Substitutions in a nanobody directed at a cyanobacterial DUF4157 domain-containing protein

Target, a DUF4157 domain-containing protein from Cyanobacteriota: MPLVRSLRQAGYTVLFAKPPVQGAYGATNARKKMVWLAPITVELGIARQALIHEAVHAAQGCPKGKLTTIGWSYGLLPVVEREMKGVLYRNYPHAKHDVEREAFMMQGHPKAFELIAAALKQRCR

Starting nanobody, numbered sequentially along the chain: QVQLQESGGGLVQAGGSLRLSCAASGSDLSLYVITWYRQAPGKQREWVATMKLDGSTKYASSVEGRFTLSRDNAKNTVYLQMNSLKPEDTAVYYCNLFFFHFQYWGQGTQVTVSS

Co-folded model of the target and the binder:
């Protein structure tokens, strides 16, 4: 997968294993430069989505390990955007909304791999 | 807030059938990847079946041919039809909804298959 190569070139260890967060399908630790993708995501048909989500957080966490937005601005379908807003409102603290919105948005972006790879190269020097 | 209600579990003899339901309120199931997991006492939670966003289904090899997923959009409910049940199918069955990165879990419904 080309995005995995981009993550490794940015200094990330990418593990195809259960994340340290119980029940999670993926995780990123930007300070330790670690990304997990749970193997079950292949069976569920969500491996690409889960990898994109974590890779956005990997790029957001460069260079110093604190997540900051990259600044992408793209629209999702209105019904998906409404559901995303509900998920963010109910399940994430307000301070995390912008970084999580970027990750959700990129899961639906046709050029996600290219944009994330560029952000990793630029930010993770 | 999304709420999940599993139902349809119970005690059944080997060879019997049960239909589990996972009903959601507060959200449209068509936006979610829907998965059934099960967990037997002392064992790790095991994947059973998934309905993907396009409606296609995939099953664990241990249940393929015996279990069938279906969805009723008007009732916002997913069903797991379990036929030819075996004692090995005894477990708590959990419904899981996945949206992008976030997951919702039901409380579980007990299925017990006696020999």

All structures and outcomes described here are model predictions, and none has been tested experimentally.

Step 1. The variant with F to G at position 98, in CDR3, shows far poorer predicted binding than the starting design, which remains the baseline. The F98 ring rests against target Y25 and I46, and without it the model cannot place the binder reliably. Glycine both removes a hydrophobic surface and loosens the backbone, and either effect could unsettle this loop.

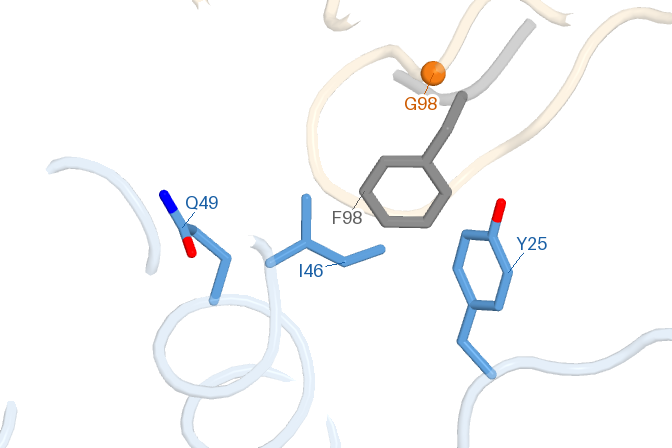
F to G at position 98 beside target Y25, I46 and Q49, with the old side chain in gray, the new one in orange and target residues in blue. The close-ups each come from a single predicted structure, whose polar contacts are dashed; only those that persist from model to model count as bonds in the text.

Step 2. Combining L to K at position 53 in CDR2 with F to Y at position 99 and F to V at position 102 in CDR3 gives a predicted loss of affinity. Binder F99 lies against target E83, M84 and V87, whereas Y99 keeps only E83, and binder F100 takes over the other contacts. V102 still meets target V87 and N91, K53 finds no lasting partner, and binder S27 and Y32 lose their hydrogen bonds to target E83. The tyrosine hydroxyl may suit the nonpolar patch poorly, but its effect is not isolated.

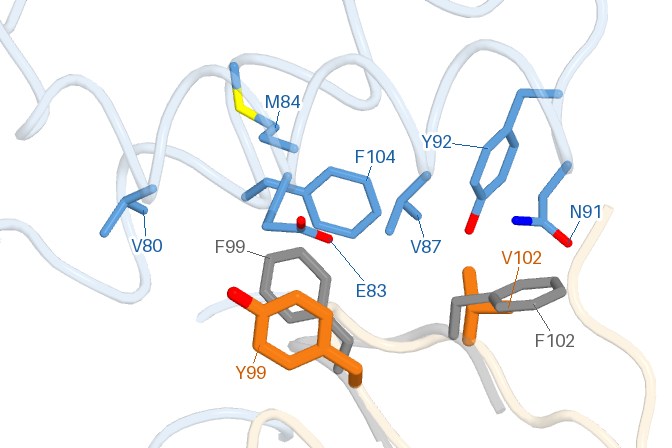
F to V at position 102 and F to Y at position 99, with target E83, M84, V87 and N91.

Step 3. Compared with the baseline, the binder carrying P in place of F at position 100 shows a large loss of predicted affinity. F100, in CDR3, fits against target V80, F104 and Q107, and the variant has no dependable placement. Proline is smaller and restricts the backbone, which the loop in its present form apparently cannot accommodate.

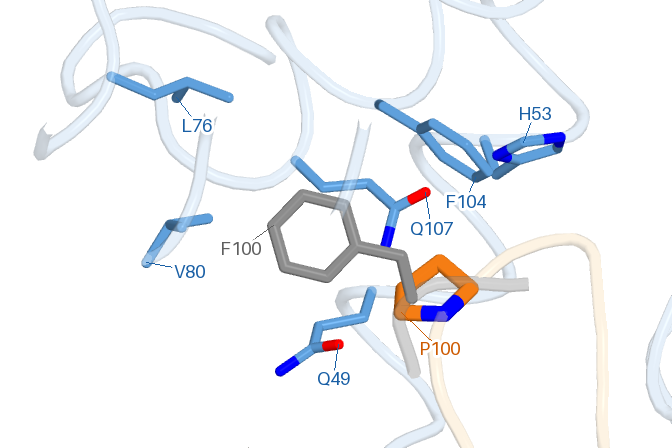
F to P at position 100, with the variant laid onto the earlier design's pose near target V80, F104 and Q107.

Step 4. The model suggests that T to Q at position 35, F to M at position 99 and F to Y at position 100 together greatly hinder recognition of the target. No convincing complex emerges. T35, in CDR1, only grazes target L44, while the phenylalanines supply much of the contact with the target's helices. Disturbing both rings is a plausible cause, although the longer Q35 may also contribute.

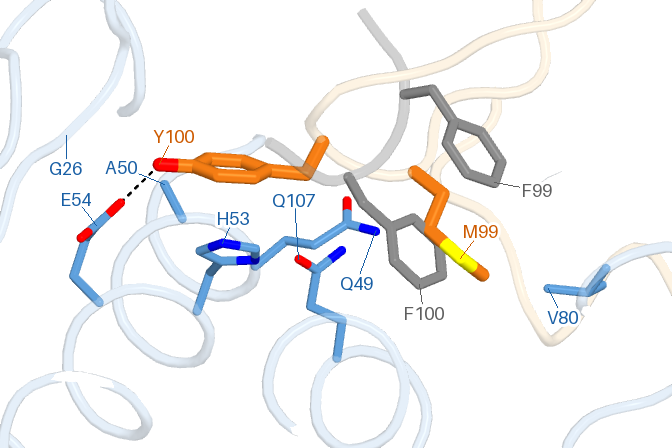
F to Y at position 100 and F to M at position 99, with target Q49, H53, V80 and Q107.

Step 5. The variant with T to S at position 35, L to F at position 53 and F to H at position 100 shows far poorer predicted binding. S35 brushes target L44 as threonine does, and F53 loses the faint contact of leucine with target Q49. H100 gives up target V80, stays against F104 and Q107, and donates or accepts a hydrogen bond with Q107. That bond does not rescue the combination, perhaps because the site prefers a nonpolar side chain.

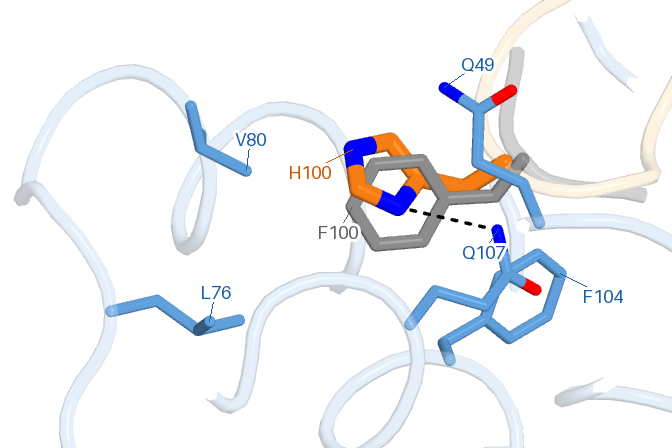
F to H at position 100, with target V80, F104 and Q107.

Step 6. Substituting F to Y at position 98 gives a predicted gain in affinity, and this variant becomes the baseline. Y98 lies against target Y25 and I46 just as F98 does. The aromatic ring is preserved and the hydroxyl has no evident new partner, so the contacts do not explain the gain.

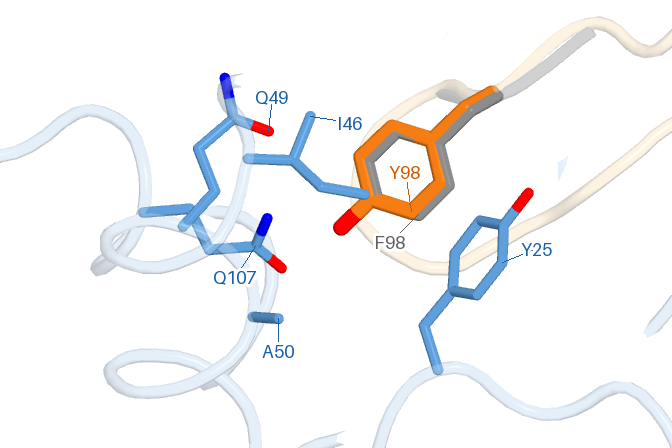
F to Y at position 98, with target Y25, I46 and Q49.

Step 7. Against the Y98 baseline, the binder carrying F to P at position 100 shows a large loss of predicted affinity. This time the complex can be modelled, with P100 touching target F104 and Q107 but not V80. Neighbouring F99 also leaves target V80 and picks up F104. Proline probably fills this site poorly while an aromatic residue occupies position 98.

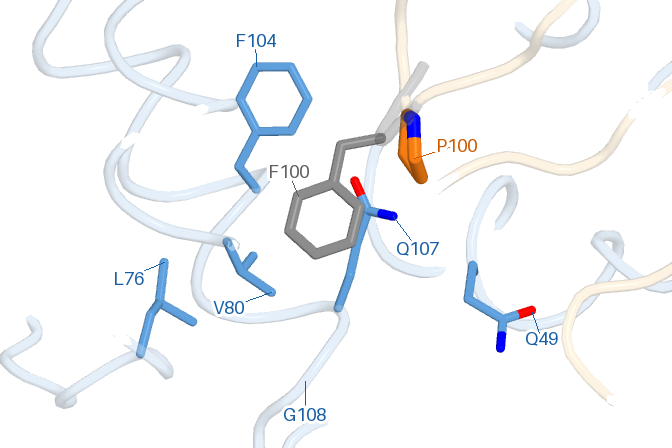
F to P at position 100, with target L76, V80, F104 and Q107.

Step 8. The model suggests that L to I at position 53, Y to L at position 98 and F to V at position 102 together strongly hinder recognition. L98 retains target Y25 and I46, V102 adds target Y92 to V87 and N91, and I53 has no persistent contact. Binder Y104 gains a hydrogen bond to target N91, but binder Q1, S27 and F99 lose their contacts with target R90, E83 and V80, respectively. Aliphatic side chains may reach the same partners as rings yet cover them less well, though no substitution can be singled out.

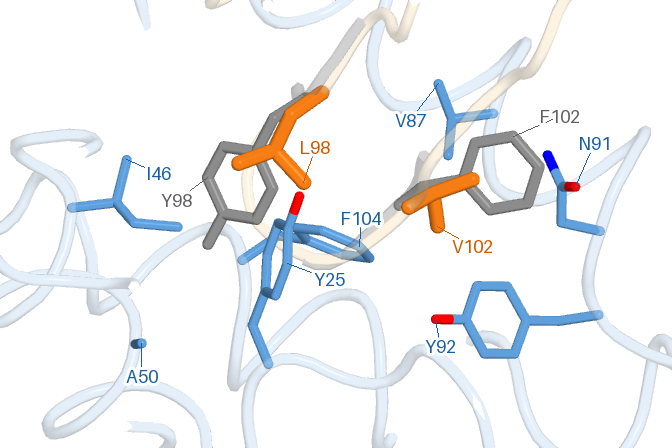
F to V at position 102 and Y to L at position 98, with target Y25, I46, V87, N91 and Y92.

Step 9. The variant with D to R at position 28, in CDR1, shows essentially unchanged predicted binding and is not carried forward. D28 has no stable partner on the target, and R28 comes close to the likewise positive target R82. Any repulsion appears minor, perhaps because these flexible side chains can turn toward solvent.

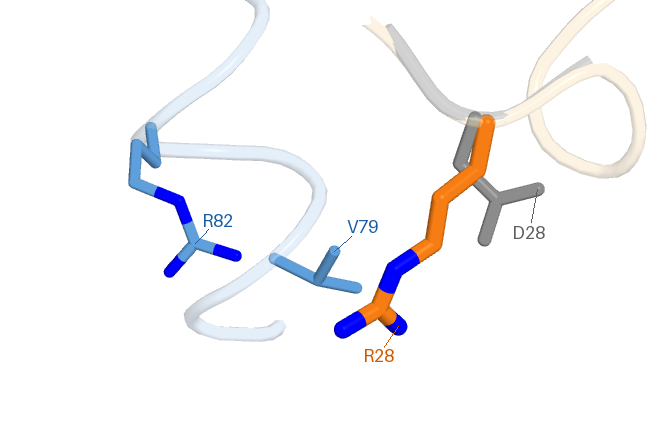
D to R at position 28, with target V79 and R82.

Step 10. Combining K to L at position 58, F to H at position 99 and F to I at position 100 gives a large predicted loss of affinity. The binder no longer settles into a reliable position. Leucine cannot reproduce the salt bridge from K58, in CDR2, to target E43, and histidine brings polarity to the patch formed by target V80, M84 and V87. Either could matter, as could the branched I100.

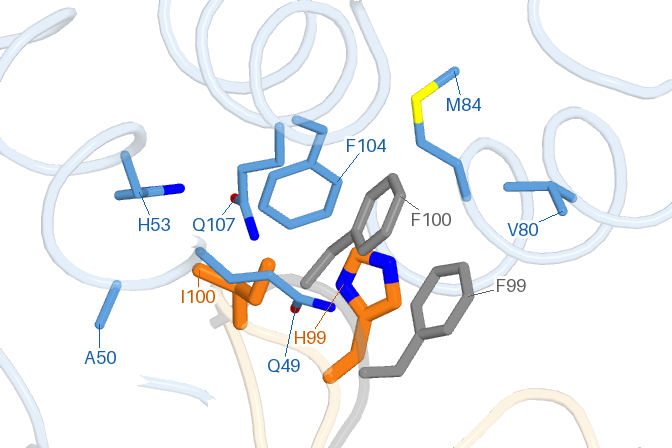
F to I at position 100 and F to H at position 99, with the variant laid onto the earlier design's pose near target V80, M84, F104 and Q107.

Step 11. Relative to the baseline, the binder carrying Y to S at position 32, L to N at position 53 and F to N at position 100 shows a large loss of predicted affinity. S32, in CDR1, loses the hydrogen bond and ring contact that tyrosine makes with target E83. N53 stays unengaged and N100 only skims target V80. Binder S27 and L31 also release the helix bearing target E83, and new contacts elsewhere, including binder Q44 with target K18, do not compensate. Small polar side chains seem to leave too little surface against the target.

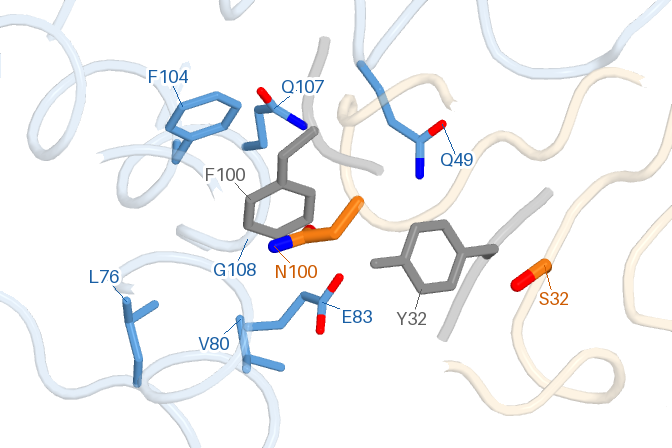
F to N at position 100 and Y to S at position 32, with target V80, E83, F104 and Q107.

Step 12. The model suggests that F to M at position 100 enhances recognition, and M100 joins Y98 in the baseline. Methionine keeps target F104 and Q107 and lets go of V80, so neither a ring nor the V80 contact is essential here. Binder H101 gains a hydrogen bond to target H53, while binder Q103 loses one to target Y25. Proline reaches the same partners in step 7, which suggests that the advantage of methionine lies in a long, nonpolar side chain able to adapt to the site.

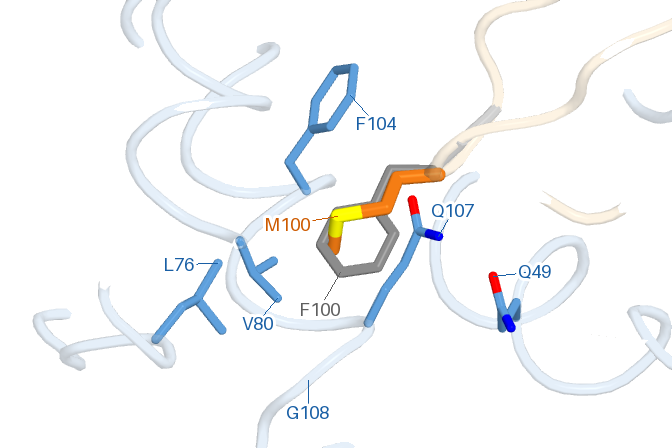
F to M at position 100, with target V80, F104 and Q107.

Step 13. The variant with Y to K at position 32, V to Y at position 33 and M to N at position 100 shows far poorer predicted binding. K32 forms a salt bridge with target E83. Y33 keeps target I46 and hydrogen-bonds to Q49 and the G45 backbone, while N100 stays beside target F104 and hydrogen-bonds to Q107. Binder K52 loses target L44. The added polar contacts do not account for the result, although they may fail to repay the cost of shedding water and giving up nonpolar surface.

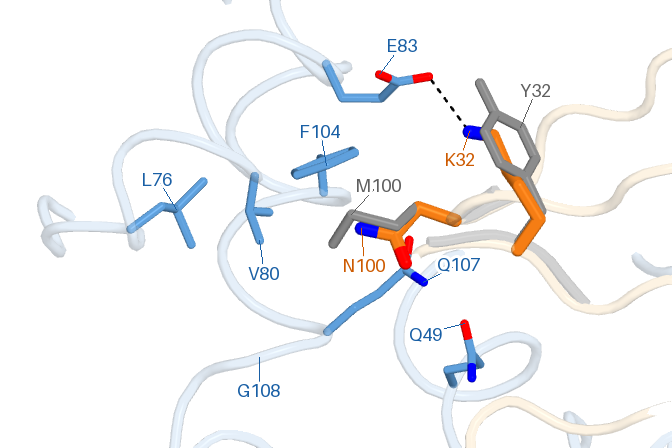
M to N at position 100 and Y to K at position 32, with target E83, F104 and Q107.

Step 14. Combining D to R at position 28, Y to G at position 98 and M to P at position 100 gives a predicted gain in affinity, and all three enter the baseline. The binder shifts on the target. G98 retains only a light touch on target Y25, while P100 leaves target F104 and Q107 to sit against H53 and form a main-chain hydrogen bond with the Y25 backbone. In CDR1, R28 lies along target E83, G26 and S27 hydrogen-bond to target R90, and L31 exchanges target V79 for F104. Binder S27 and Y32 give up their bonds to target E83.

Tried singly in earlier backgrounds, G98 and P100 are each very unfavourable and R28 is neutral, so the gain appears cooperative. Glycine may provide the room and flexibility for a new loop shape that proline then stiffens, although the share of each substitution is unknown.

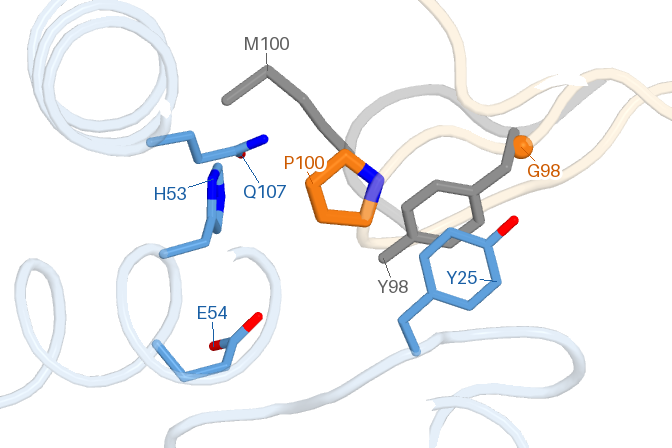
M to P at position 100 and Y to G at position 98, with the old binder laid onto the new pose near target Y25, H53, E54 and Q107.

Step 15. Compared with this baseline, the binder carrying L to I at position 29, G to F at position 98 and P to F at position 100 shows a large loss of predicted affinity. The pose moves back toward the original, with F98 on target Y25 and I46 and F100 on target V80, F104 and Q107. CDR1 regains its hydrogen bonds to target E83 but loses those to R90. Position 29 is disengaged with either residue, so the restored rings are the likelier cause, apparently by excluding the newer arrangement.

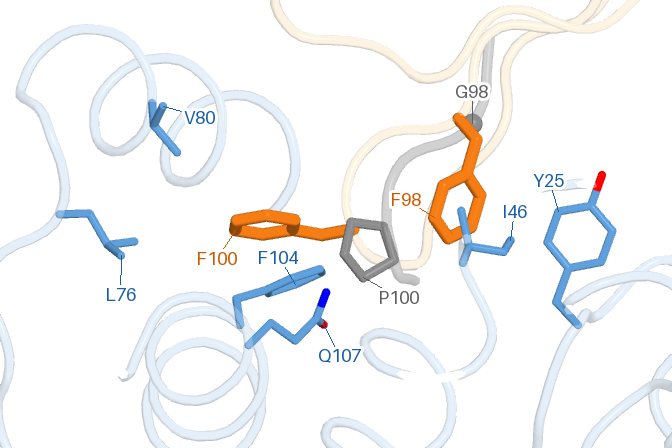
P to F at position 100 and G to F at position 98, with the old binder laid onto the new pose near target Y25, I46, V80, F104 and Q107.

Step 16. The model suggests that G to K at position 26, G to Q at position 98 and H to G at position 101 together severely hinder recognition. The binder's placement becomes uncertain. In the baseline, its G26 backbone bonds to target R90, and H101 hydrogen-bonds to target E54 and Y92 while resting on the Y92 ring. Losing the histidine, placing a positive charge near R90 and crowding position 98 are all possible causes.

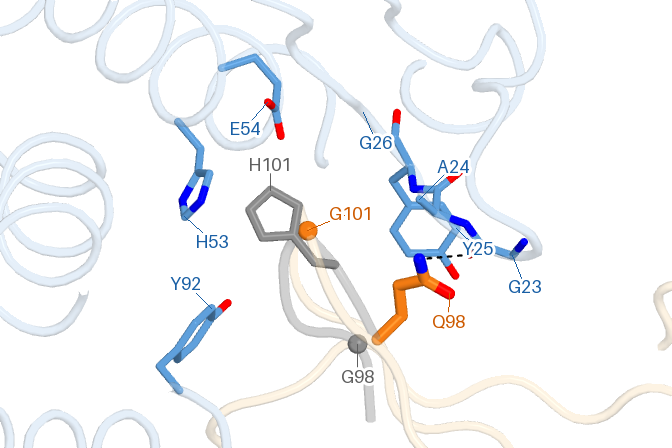
H to G at position 101 and G to Q at position 98, with target Y25, H53, E54 and Y92.

Step 17. The variant with F to M at position 102 shows far poorer predicted binding. M102 meets target N91 and Y92 as phenylalanine does, and binder P100 gains target F104. However, binder S27 loses its bond to target R90, and L31 leaves target E83 and F104. The rigid ring may help hold the binder at an angle that keeps CDR1 engaged.

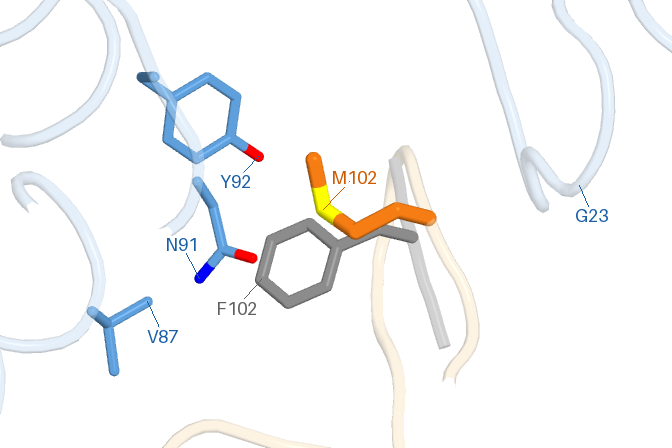
F to M at position 102, with target V87, N91 and Y92.

Step 18. Substituting F to M at position 99 gives a predicted loss of affinity. F99 spans target M84, V87, Y92 and F104, whereas M99 reaches only V87 and F104. Binder P100 again gains target F104 as L31 loses it. The narrower methionine probably covers this broad hydrophobic patch less completely.

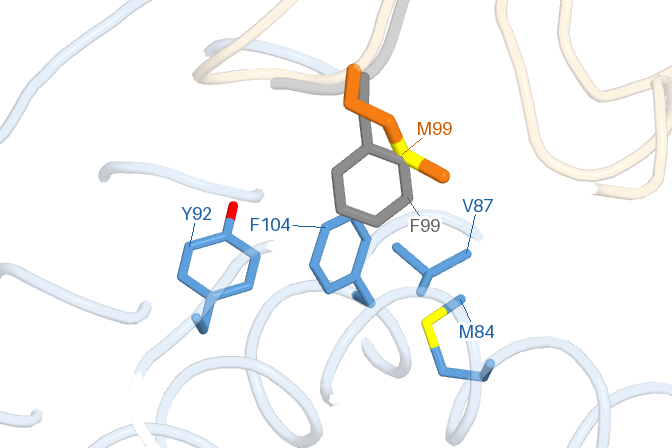
F to M at position 99, with target M84, V87, Y92 and F104.

The best design overall is that of step 14, which has a confidently modelled interface and is predicted to bind far better than the start. It differs from the starting nanobody by D to R at position 28, F to G at position 98 and F to P at position 100.

Final sequence: QVQLQESGGGLVQAGGSLRLSCAASGSRLSLYVITWYRQAPGKQREWVATMKLDGSTKYASSVEGRFTLSRDNAKNTVYLQMNSLKPEDTAVYYCNLGFPHFQYWGQGTQVTVSS

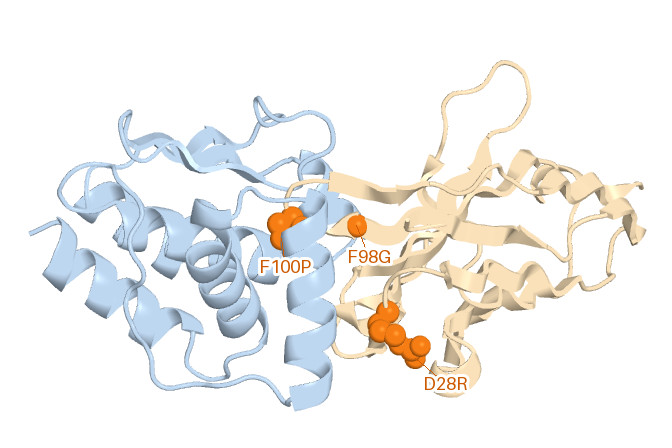
The whole final complex, with the target in pale blue, the binder in pale orange and the side chains that differ from the start as orange spheres.

The predictions favour an interface centred on CDR3. Position 99 is best served by phenylalanine, covering target M84, V87, Y92 and F104, and position 102 by phenylalanine against target N91 and Y92. Glycine at 98 and proline at 100 are favoured as a pair, in the company of R28, and bring the loop's backbone against target Y25. H101 supplies hydrogen bonds to target E54 and Y92, though it is never varied alone. Around this core, binder G26 and S27 engage target R90, R28 and L31 meet target E83, V33 covers target Y25 and I46, and K52 and K58 bond to the target backbone between V42 and G45.

The predictions argue against methionine at 99 or 102, and against introducing G98 or P100 alone into the original loop, where tyrosine at 98 and methionine at 100 are preferred. Every variant with a polar residue at 99 or 100 also fares worse, although always alongside other substitutions. Close nonpolar fit and a compatible loop shape appear to count for more on this target than additional polar side-chain contacts.